Target, the addiction module toxin RelE from Bacteroidota: MRIISVKKFKDFSCGHPDSGRQLNLLVNYLKIENFENLNRVKNFFPYCSILKNNRVVLNICGNKYRAVLKFNFEMHICYVKFIDTHAEYDKINANTI

Starting nanobody, numbered sequentially along the chain: QVKLEESGGGLVQAGGSLRLSCAASGSTSTINLMGWFRQAPGKEREFVADIIFIGGKTYYADSVKGRFTIYRDNYKNTVYLQMNSLKPEDTAVYYCNAMVLRLNREYWGQGTQVTVSS

Backbone model:
């Protein structure tokens, strides 16, 4: 998948160094894996949350951080919509961001 | 269901070398990343090195970059940490770590002591 954008993860890791390992790992797997649909994403991340508008929520570093990804399967694109703490995630609508 | 066993720790003089090994057993095909952390007495556990299994990318803490090398033996489910030019500041318990993305889980070894004398 093409990731738009890895910069959001890199910027977050600079301010939250404990997230760097798992975000690097996630980026490497997202780049190489070709997810055809949400079922393939759910099979790869069984504990992810599936939301509206091809959105997926992942826990990062246990329950400390949340990432929201939006997929365009036809174009093979993964958008990084959100990466922040659990508390900041509770303030947003993950379906619309 | 992943078990990690570290080995290769010991006592070495400053400037010396050691090679740590971490053998993974159990559901090893699910492992996506293995790495090393260390903890000195009275300090927080700190990152040392990672290897991502897909593509083989490696990452190092600045304090060990150029001196330590992480590498993997795919056939033995074993990851190594080659530690060169050792300093007294490298004295710590070294822990192996594995990440399984599919399970959103980390696994830790029990640690191996590395002591670097002046």
């Amino acid at each position: 998948m093409r990731i738009i954008s890895v910069k959001k993860f890199k910027d977050f890791s600079c301010g939250h160094p404990d997230s760097g390992r798992q975000l690097n790992l996630l980026v490497n797997y997202l780049k190489i894996e070709n997810f055809e649909n949400l079922n393939r994403v759910k099979n790869f991340f069984p504990y992810c949350s599936i939301l509206k508008n091809n959105r997926v929520v992942l826990n990062i570093c246990g329950n400390k951080y949340r990432a929201v990804l939006k997929f365009n399967f036809e174009m093979h694109i993964c958008y990084v919509k959100f990466i922040d703490t659990h508390a900041e995630y509770d303030k947003i609508n993950a379906n619309t961001i | 269901q992943v078990k990690l066993e570290e080995s290769g720790g010991g006592l070495v003089q400053a400037g010396g070398s050691l090679r740590l090994s971490c053998a993974a057993s159990g559901s090893t095909s699910t492992i996506n990343l293995m790495g090393w952390f260390r903890q000195a007495p009275g300090k927080e556990r700190e990152f040392v090195a990672d290897i991502i299994f897909i593509g083989g990318k490696t990452y190092y803490a600045d304090s060990v970059k150029g001196r330590f090398t992480i590498y993997r033996d795919n056939y033995k489910n074993t990851v190594y940490l080659q530690m060169n030019s050792l300093k007294p500041e490298d004295t710590a318990v070294y822990y192996c770590n594995a990440m399984v993305l599919r399970l959103n889980r980390e696994y830790w070894g029990q640690g191996t002591q590395v002591t670097v004398s002046s």

The site centers on a target helix bearing R21, Q22, N24, L25, N28, Y29 and I32, with F45 and P46 in a nearby loop. At the start, the binder's D50 and E106 form salt bridges with R21, while its N32, L33, I52, I54, M99 and L101 rest against the helix. All structures and verdicts on binding here are computed, not measured.

Q: Is T28V with R102A likely to strengthen binding?

A: Yes, likely, and both replacements carry forward. The binder's position 28, in CDR1, has no lasting contact either way. In CDR3, R102 hydrogen-bonds to the target's N43 backbone and lies against P46, whereas alanine only grazes that loop. The binder's I54 now reaches target E33, and its N104 reaches G62. Shedding the long arginine may let CDR3 settle, but neither replacement is tested alone.

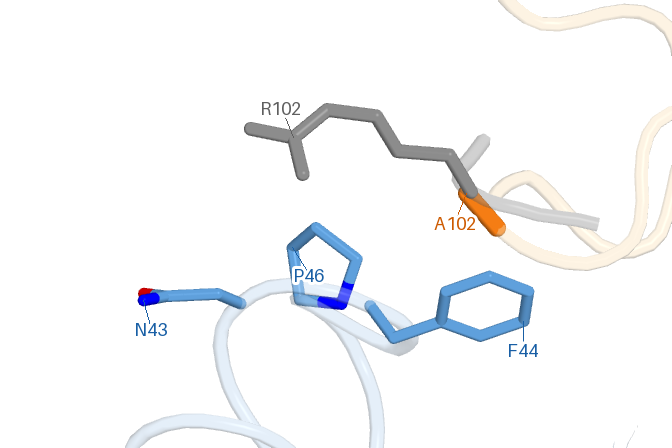
R102A, old side chain in gray and new in orange, with target N43, F44 and P46 in blue. In every panel, a dashed line is a polar contact in that particular model; only those that persist from model to model count as bonds in the text.

Q: Does the L101N mutant gain or lose affinity for the target?

A: It is predicted to lose a great deal. The binder's L101, in CDR3, lies against target L25 and Y29, and with asparagine no reliable complex emerges. A polar amide probably suits this greasy surface poorly.

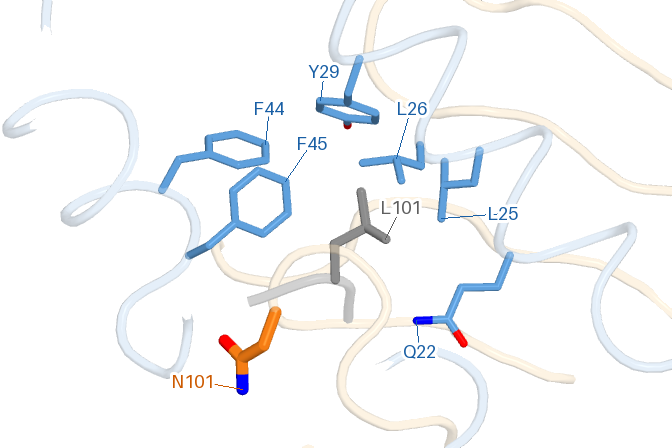
L101N, laid onto the earlier design's pose, with target L25, L26, Y29, F44 and F45.

Q: Which binds more strongly, I54W with Y59R or the running best?

A: The running best, by a wide predicted margin. In CDR2, I54 touches target N28, Y29, I32 and E33 and makes a backbone hydrogen bond with Y29. Tryptophan keeps only side contact with Y29 and I32. The binder's Y59 gives up its hydrogen bond to target N24, and its replacement puts positive charge near target R21. Bulk, repulsion or both could be responsible.

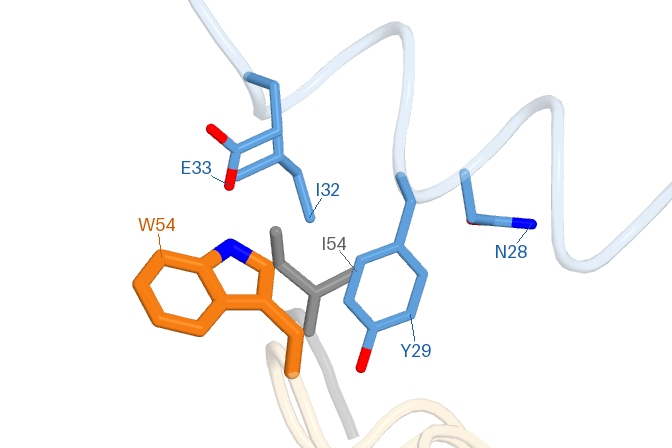
I54W with target N28, Y29, I32 and E33.

Q: In the model, do I54V, Y59F, N97A and N104Q together tighten or loosen the complex?

A: They loosen the modelled complex greatly, leaving no dependable placement. The binder's Y59 and N97 lose the groups that hydrogen-bond to target N24 and R21. Valine shortens I54, and glutamine lengthens N104, which bonds to target Q22 and the backbone of C61 and G62. The blame cannot be divided.

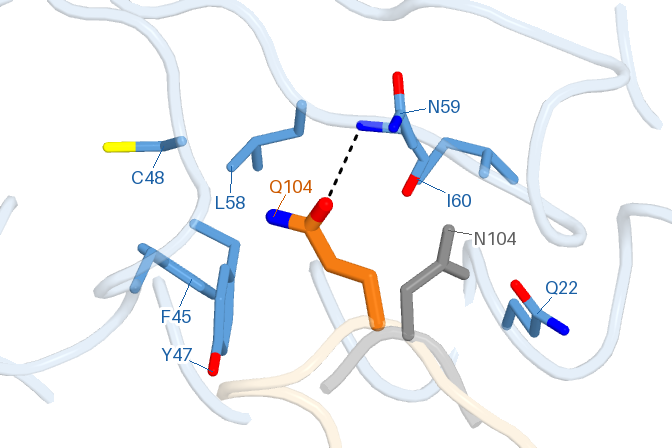
N104Q with target Q22, F45, Y47, C48, L58, N59 and I60.

Q: Is the combination of L33Y, F53R, I54E and L101Y likely to strengthen binding?

A: No, it probably weakens it severely, and the model cannot place the mutant with confidence. The binder's L33 and L101, both against target L25, become bulkier tyrosines. F53, which only brushes target Y29, becomes charged. So does I54, where glutamate would plausibly sit badly beside the target's nonpolar I32 and acidic E33. Any of these could contribute.

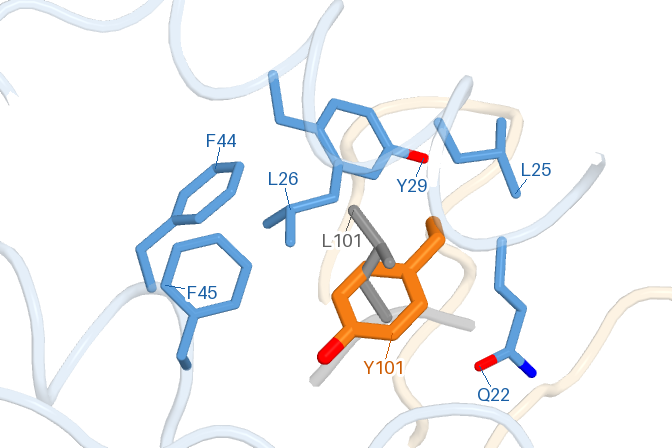
L101Y with target Q22, L25, L26, Y29, F44 and F45.

Q: Does the G55N mutant gain or lose affinity?

A: It gains predicted affinity and becomes the running best. The binder's G55, in CDR2, hardly reaches target I32. Asparagine leans on that residue and hydrogen-bonds to target N28, although the binder's I54 loses touch with N28. An amide can both donate and accept hydrogen bonds, which likely makes it a good partner for the target's own amide.

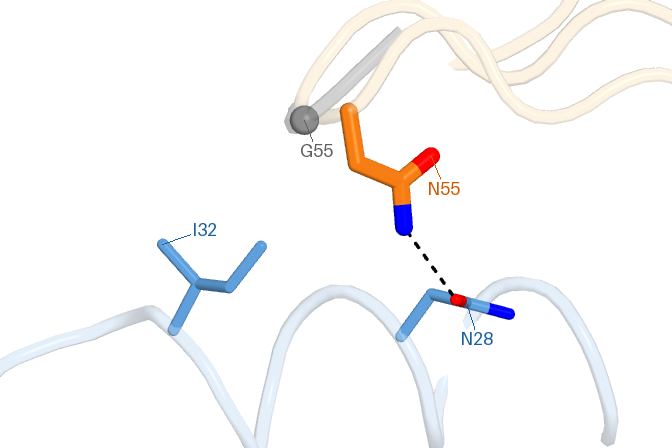
G55N with target N28 and I32.

Q: How does the mutant with D50E, I52S, I54L and L103I rank against the running best?

A: The running best is predicted to bind more strongly. The binder's E50 keeps the salt bridge to target R21, and I103 still meets Y47. But where I52 covers target L25, N28 and Y29, serine just skims L25. Leucine at 54 shifts from target I32 and E33 toward L25 and N28, losing the backbone bond with Y29, and the binder's N32 lets go of Y29 too. A poorer fit around that tyrosine may explain the loss.

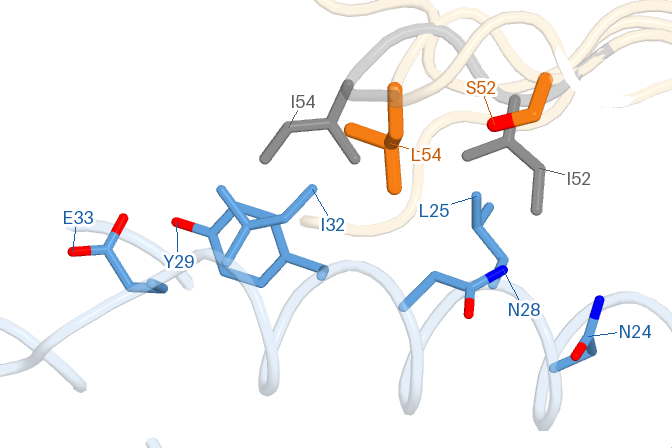
I54L and I52S with target N24, L25, N28, Y29, I32 and E33.

Q: In the model, does I54L alone tighten or loosen the complex?

A: It loosens the modelled complex. Leucine still touches target Y29 and I32, but not E33, and the binder's positions 54 and 32 both lose their backbone hydrogen bonds with Y29. A bond from binder Y59 to target N24 does not make up for it. Since leucine and isoleucine are isomers, shape seems to matter here beyond greasiness.

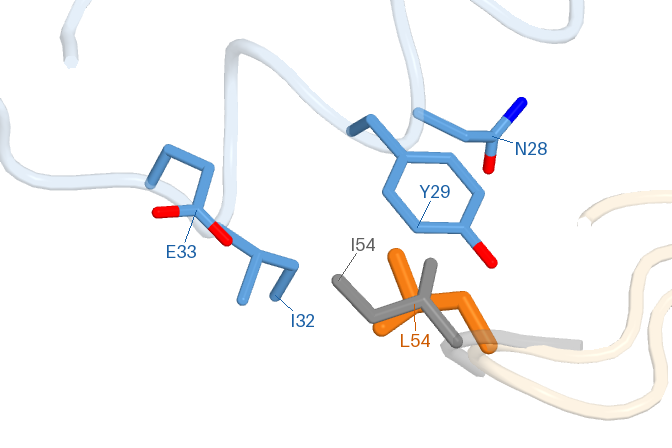
I54L with target N28, Y29, I32 and E33.

Q: Is N32D with L101S likely to strengthen binding?

A: No, it probably weakens it sharply. In CDR1, aspartate at 32 keeps asparagine's contact with target L25 and Y29, including a hydrogen bond to Y29, but loses the backbone bond. Serine at 101 withdraws from both residues, and the binder's M99 slips off L25. Uncovering that nonpolar patch is a plausible cause, echoing L101N, though N32D may share the blame.

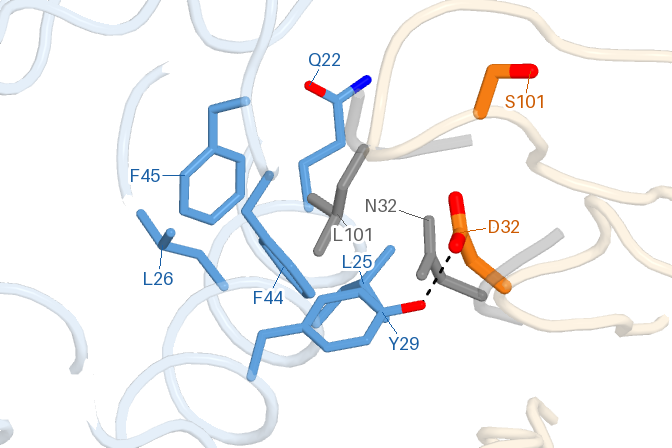
N32D and L101S with target Q22, L25, L26, Y29, F44 and F45.

Q: Does the L103R mutant gain or lose affinity?

A: Neither; predicted affinity is about the same, and the running best stays. The binder's L103, in CDR3, rests on target Y47, which arginine only grazes. That contact apparently contributes little.

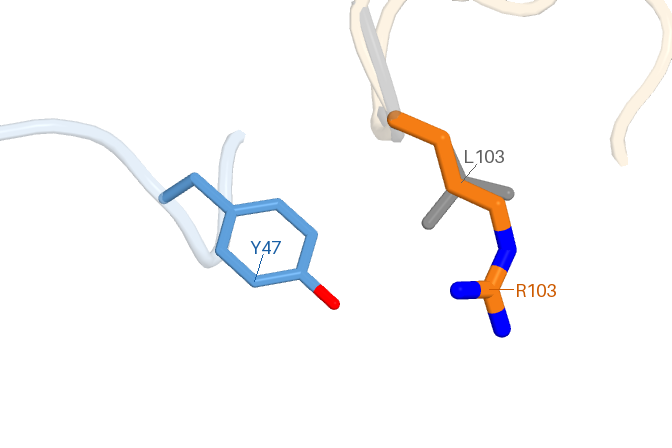
L103R with target Y47.

Q: Which ranks higher, the running best or the mutant with T30I, K57I, V100S and L103R?

A: The mutant appears stronger in the model, and all four replacements carry forward. The binder's positions 30 and 100 make no lasting contact before or after, 57 only brushes target N28 either way, and 103 leaves target Y47. Binder Y59 regains its hydrogen bond to target N24, but the contacts do not really explain the gain.

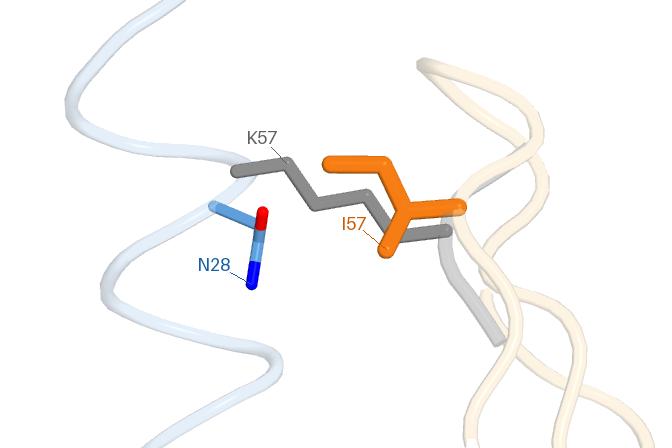
K57I with target N28.

Q: In the model, does L101F tighten or loosen the complex?

A: It loosens the modelled complex. Phenylalanine keeps leucine's contacts with target L25, L26 and Y29 and adds F44 and F45. Yet the binder's N104 loses its hydrogen bonds to target Q22 and G62, and Y59 loses its bond to N24. The larger ring may nudge the binder out of register, so touching more need not help.

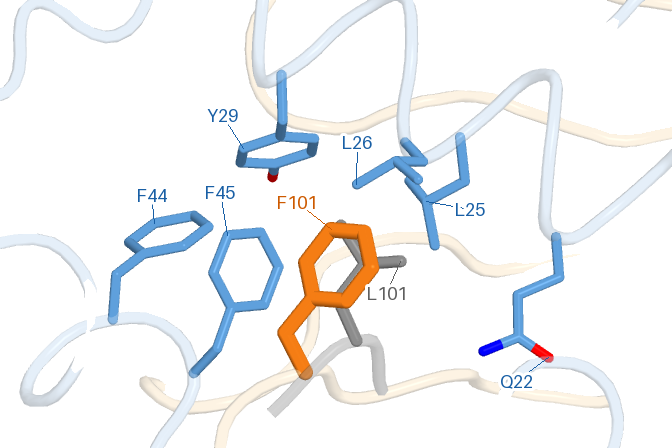
L101F with target L25, L26, Y29, F44 and F45.

Q: Is L101Q with N104K likely to strengthen binding?

A: No, it probably weakens it drastically, with no credible complex predicted. Glutamine brings a polar group to where binder L101 meets target L25, L26 and Y29. Lysine removes the N104 amide that bonds to target Q22, C61 and G62. Either change could be enough.

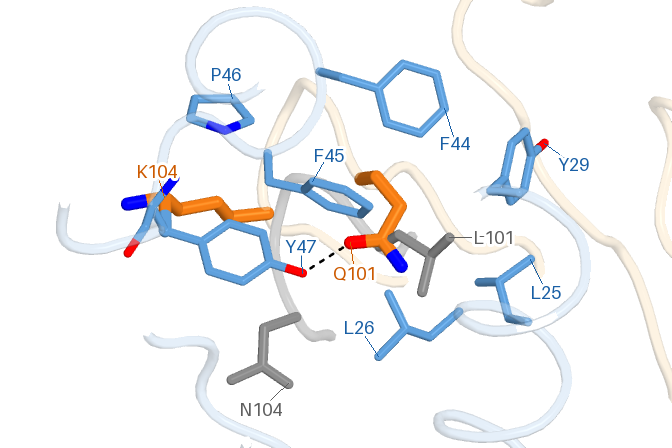
L101Q and N104K with target L25, L26, Y29, F44, F45, P46 and Y47.

Q: Does the G56D mutant gain or lose affinity?

A: Neither; predicted affinity is essentially unchanged, and the replacement is not kept. At this CDR2 position neither glycine nor aspartate holds onto the target, so the added charge presumably faces solvent.

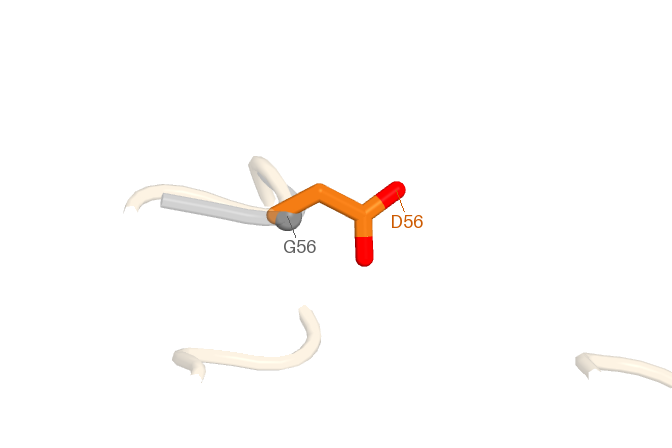
G56D, with no target residue near enough to draw.

Q: How does I52R with N97G rank against the running best?

A: The running best is predicted to bind far more strongly. Arginine at binder position 52 keeps target L25 and bonds to N24, but gives up N28, as does the binder's N55. Glycine at 97 erases a hydrogen bond to target R21. The new bond seems a poor trade, though the two replacements cannot be separated.

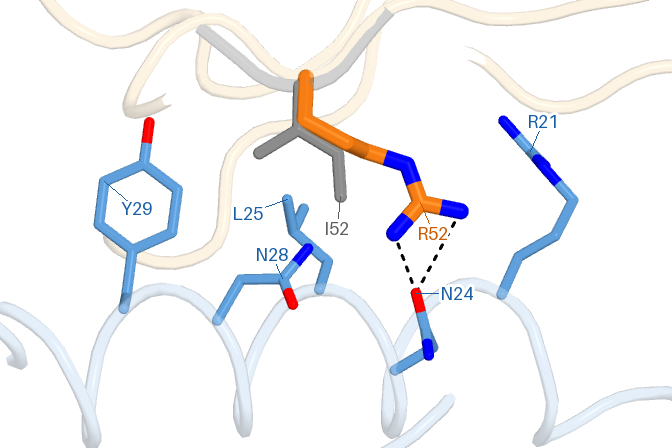
I52R with target R21, N24, L25, N28 and Y29.

Q: In the model, do L33I, F53Y, N55R and E106D together tighten or loosen the complex?

A: They loosen the modelled complex. The binder's position 33 still touches target L25, and 53 still just brushes Y29. Arginine at 55 keeps target I32 but loses the hydrogen bond to N28, and the shorter aspartate at 106 loses glutamate's salt bridge to R21. Those lost polar links are the likeliest causes.

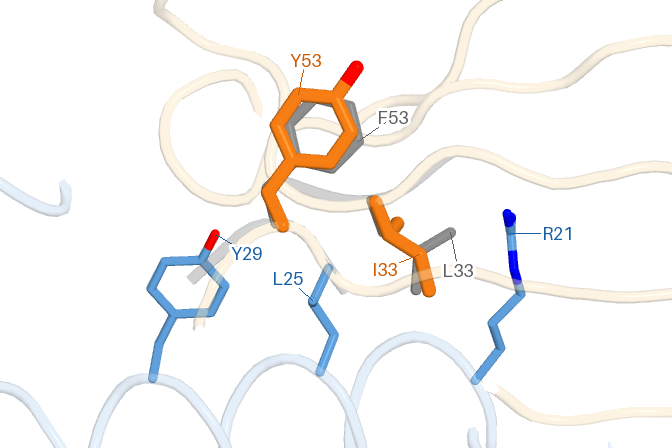
L33I and F53Y with target R21, L25 and Y29.

The best design overall carries T28V, T30I, G55N, K57I, V100S, R102A and L103R, and is predicted to bind far better than the start, with a confidently modelled interface.

Final sequence: QVKLEESGGGLVQAGGSLRLSCAASGSVSIINLMGWFRQAPGKEREFVADIIFINGITYYADSVKGRFTIYRDNYKNTVYLQMNSLKPEDTAVYYCNAMSLARNREYWGQGTQVTVSS

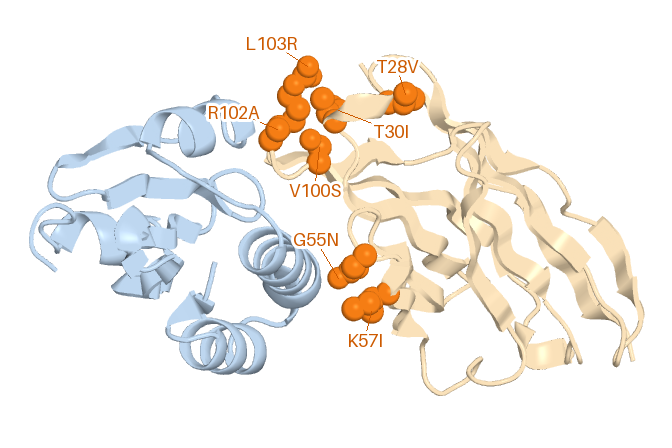
The final complex, target in pale blue and binder in pale orange, with side chains that differ from the start as orange spheres.

For this target, the predictions favor medium-sized nonpolar side chains along the helix. Single replacements support leucine at binder position 101, against target L25, L26 and Y29, and isoleucine at 54, against Y29 and I32. They also support asparagine at 55, paired with target N28.

Combined replacements and modelled contacts suggest, less firmly, keeping the binder's L33, I52 and M99 on target L25, and its D50, N97 and E106 around R21. The same goes for the hydrogen bonds from binder N32 to target Y29, from Y59 to N24, and from N104 to Q22 and the C61 and G62 backbone.

Binder positions 56 and 103 appear to tolerate charge. The predictions argue against polar or aromatic residues at 101, against reshaping 54 and, more tentatively, against placing positive charge near the target's R21.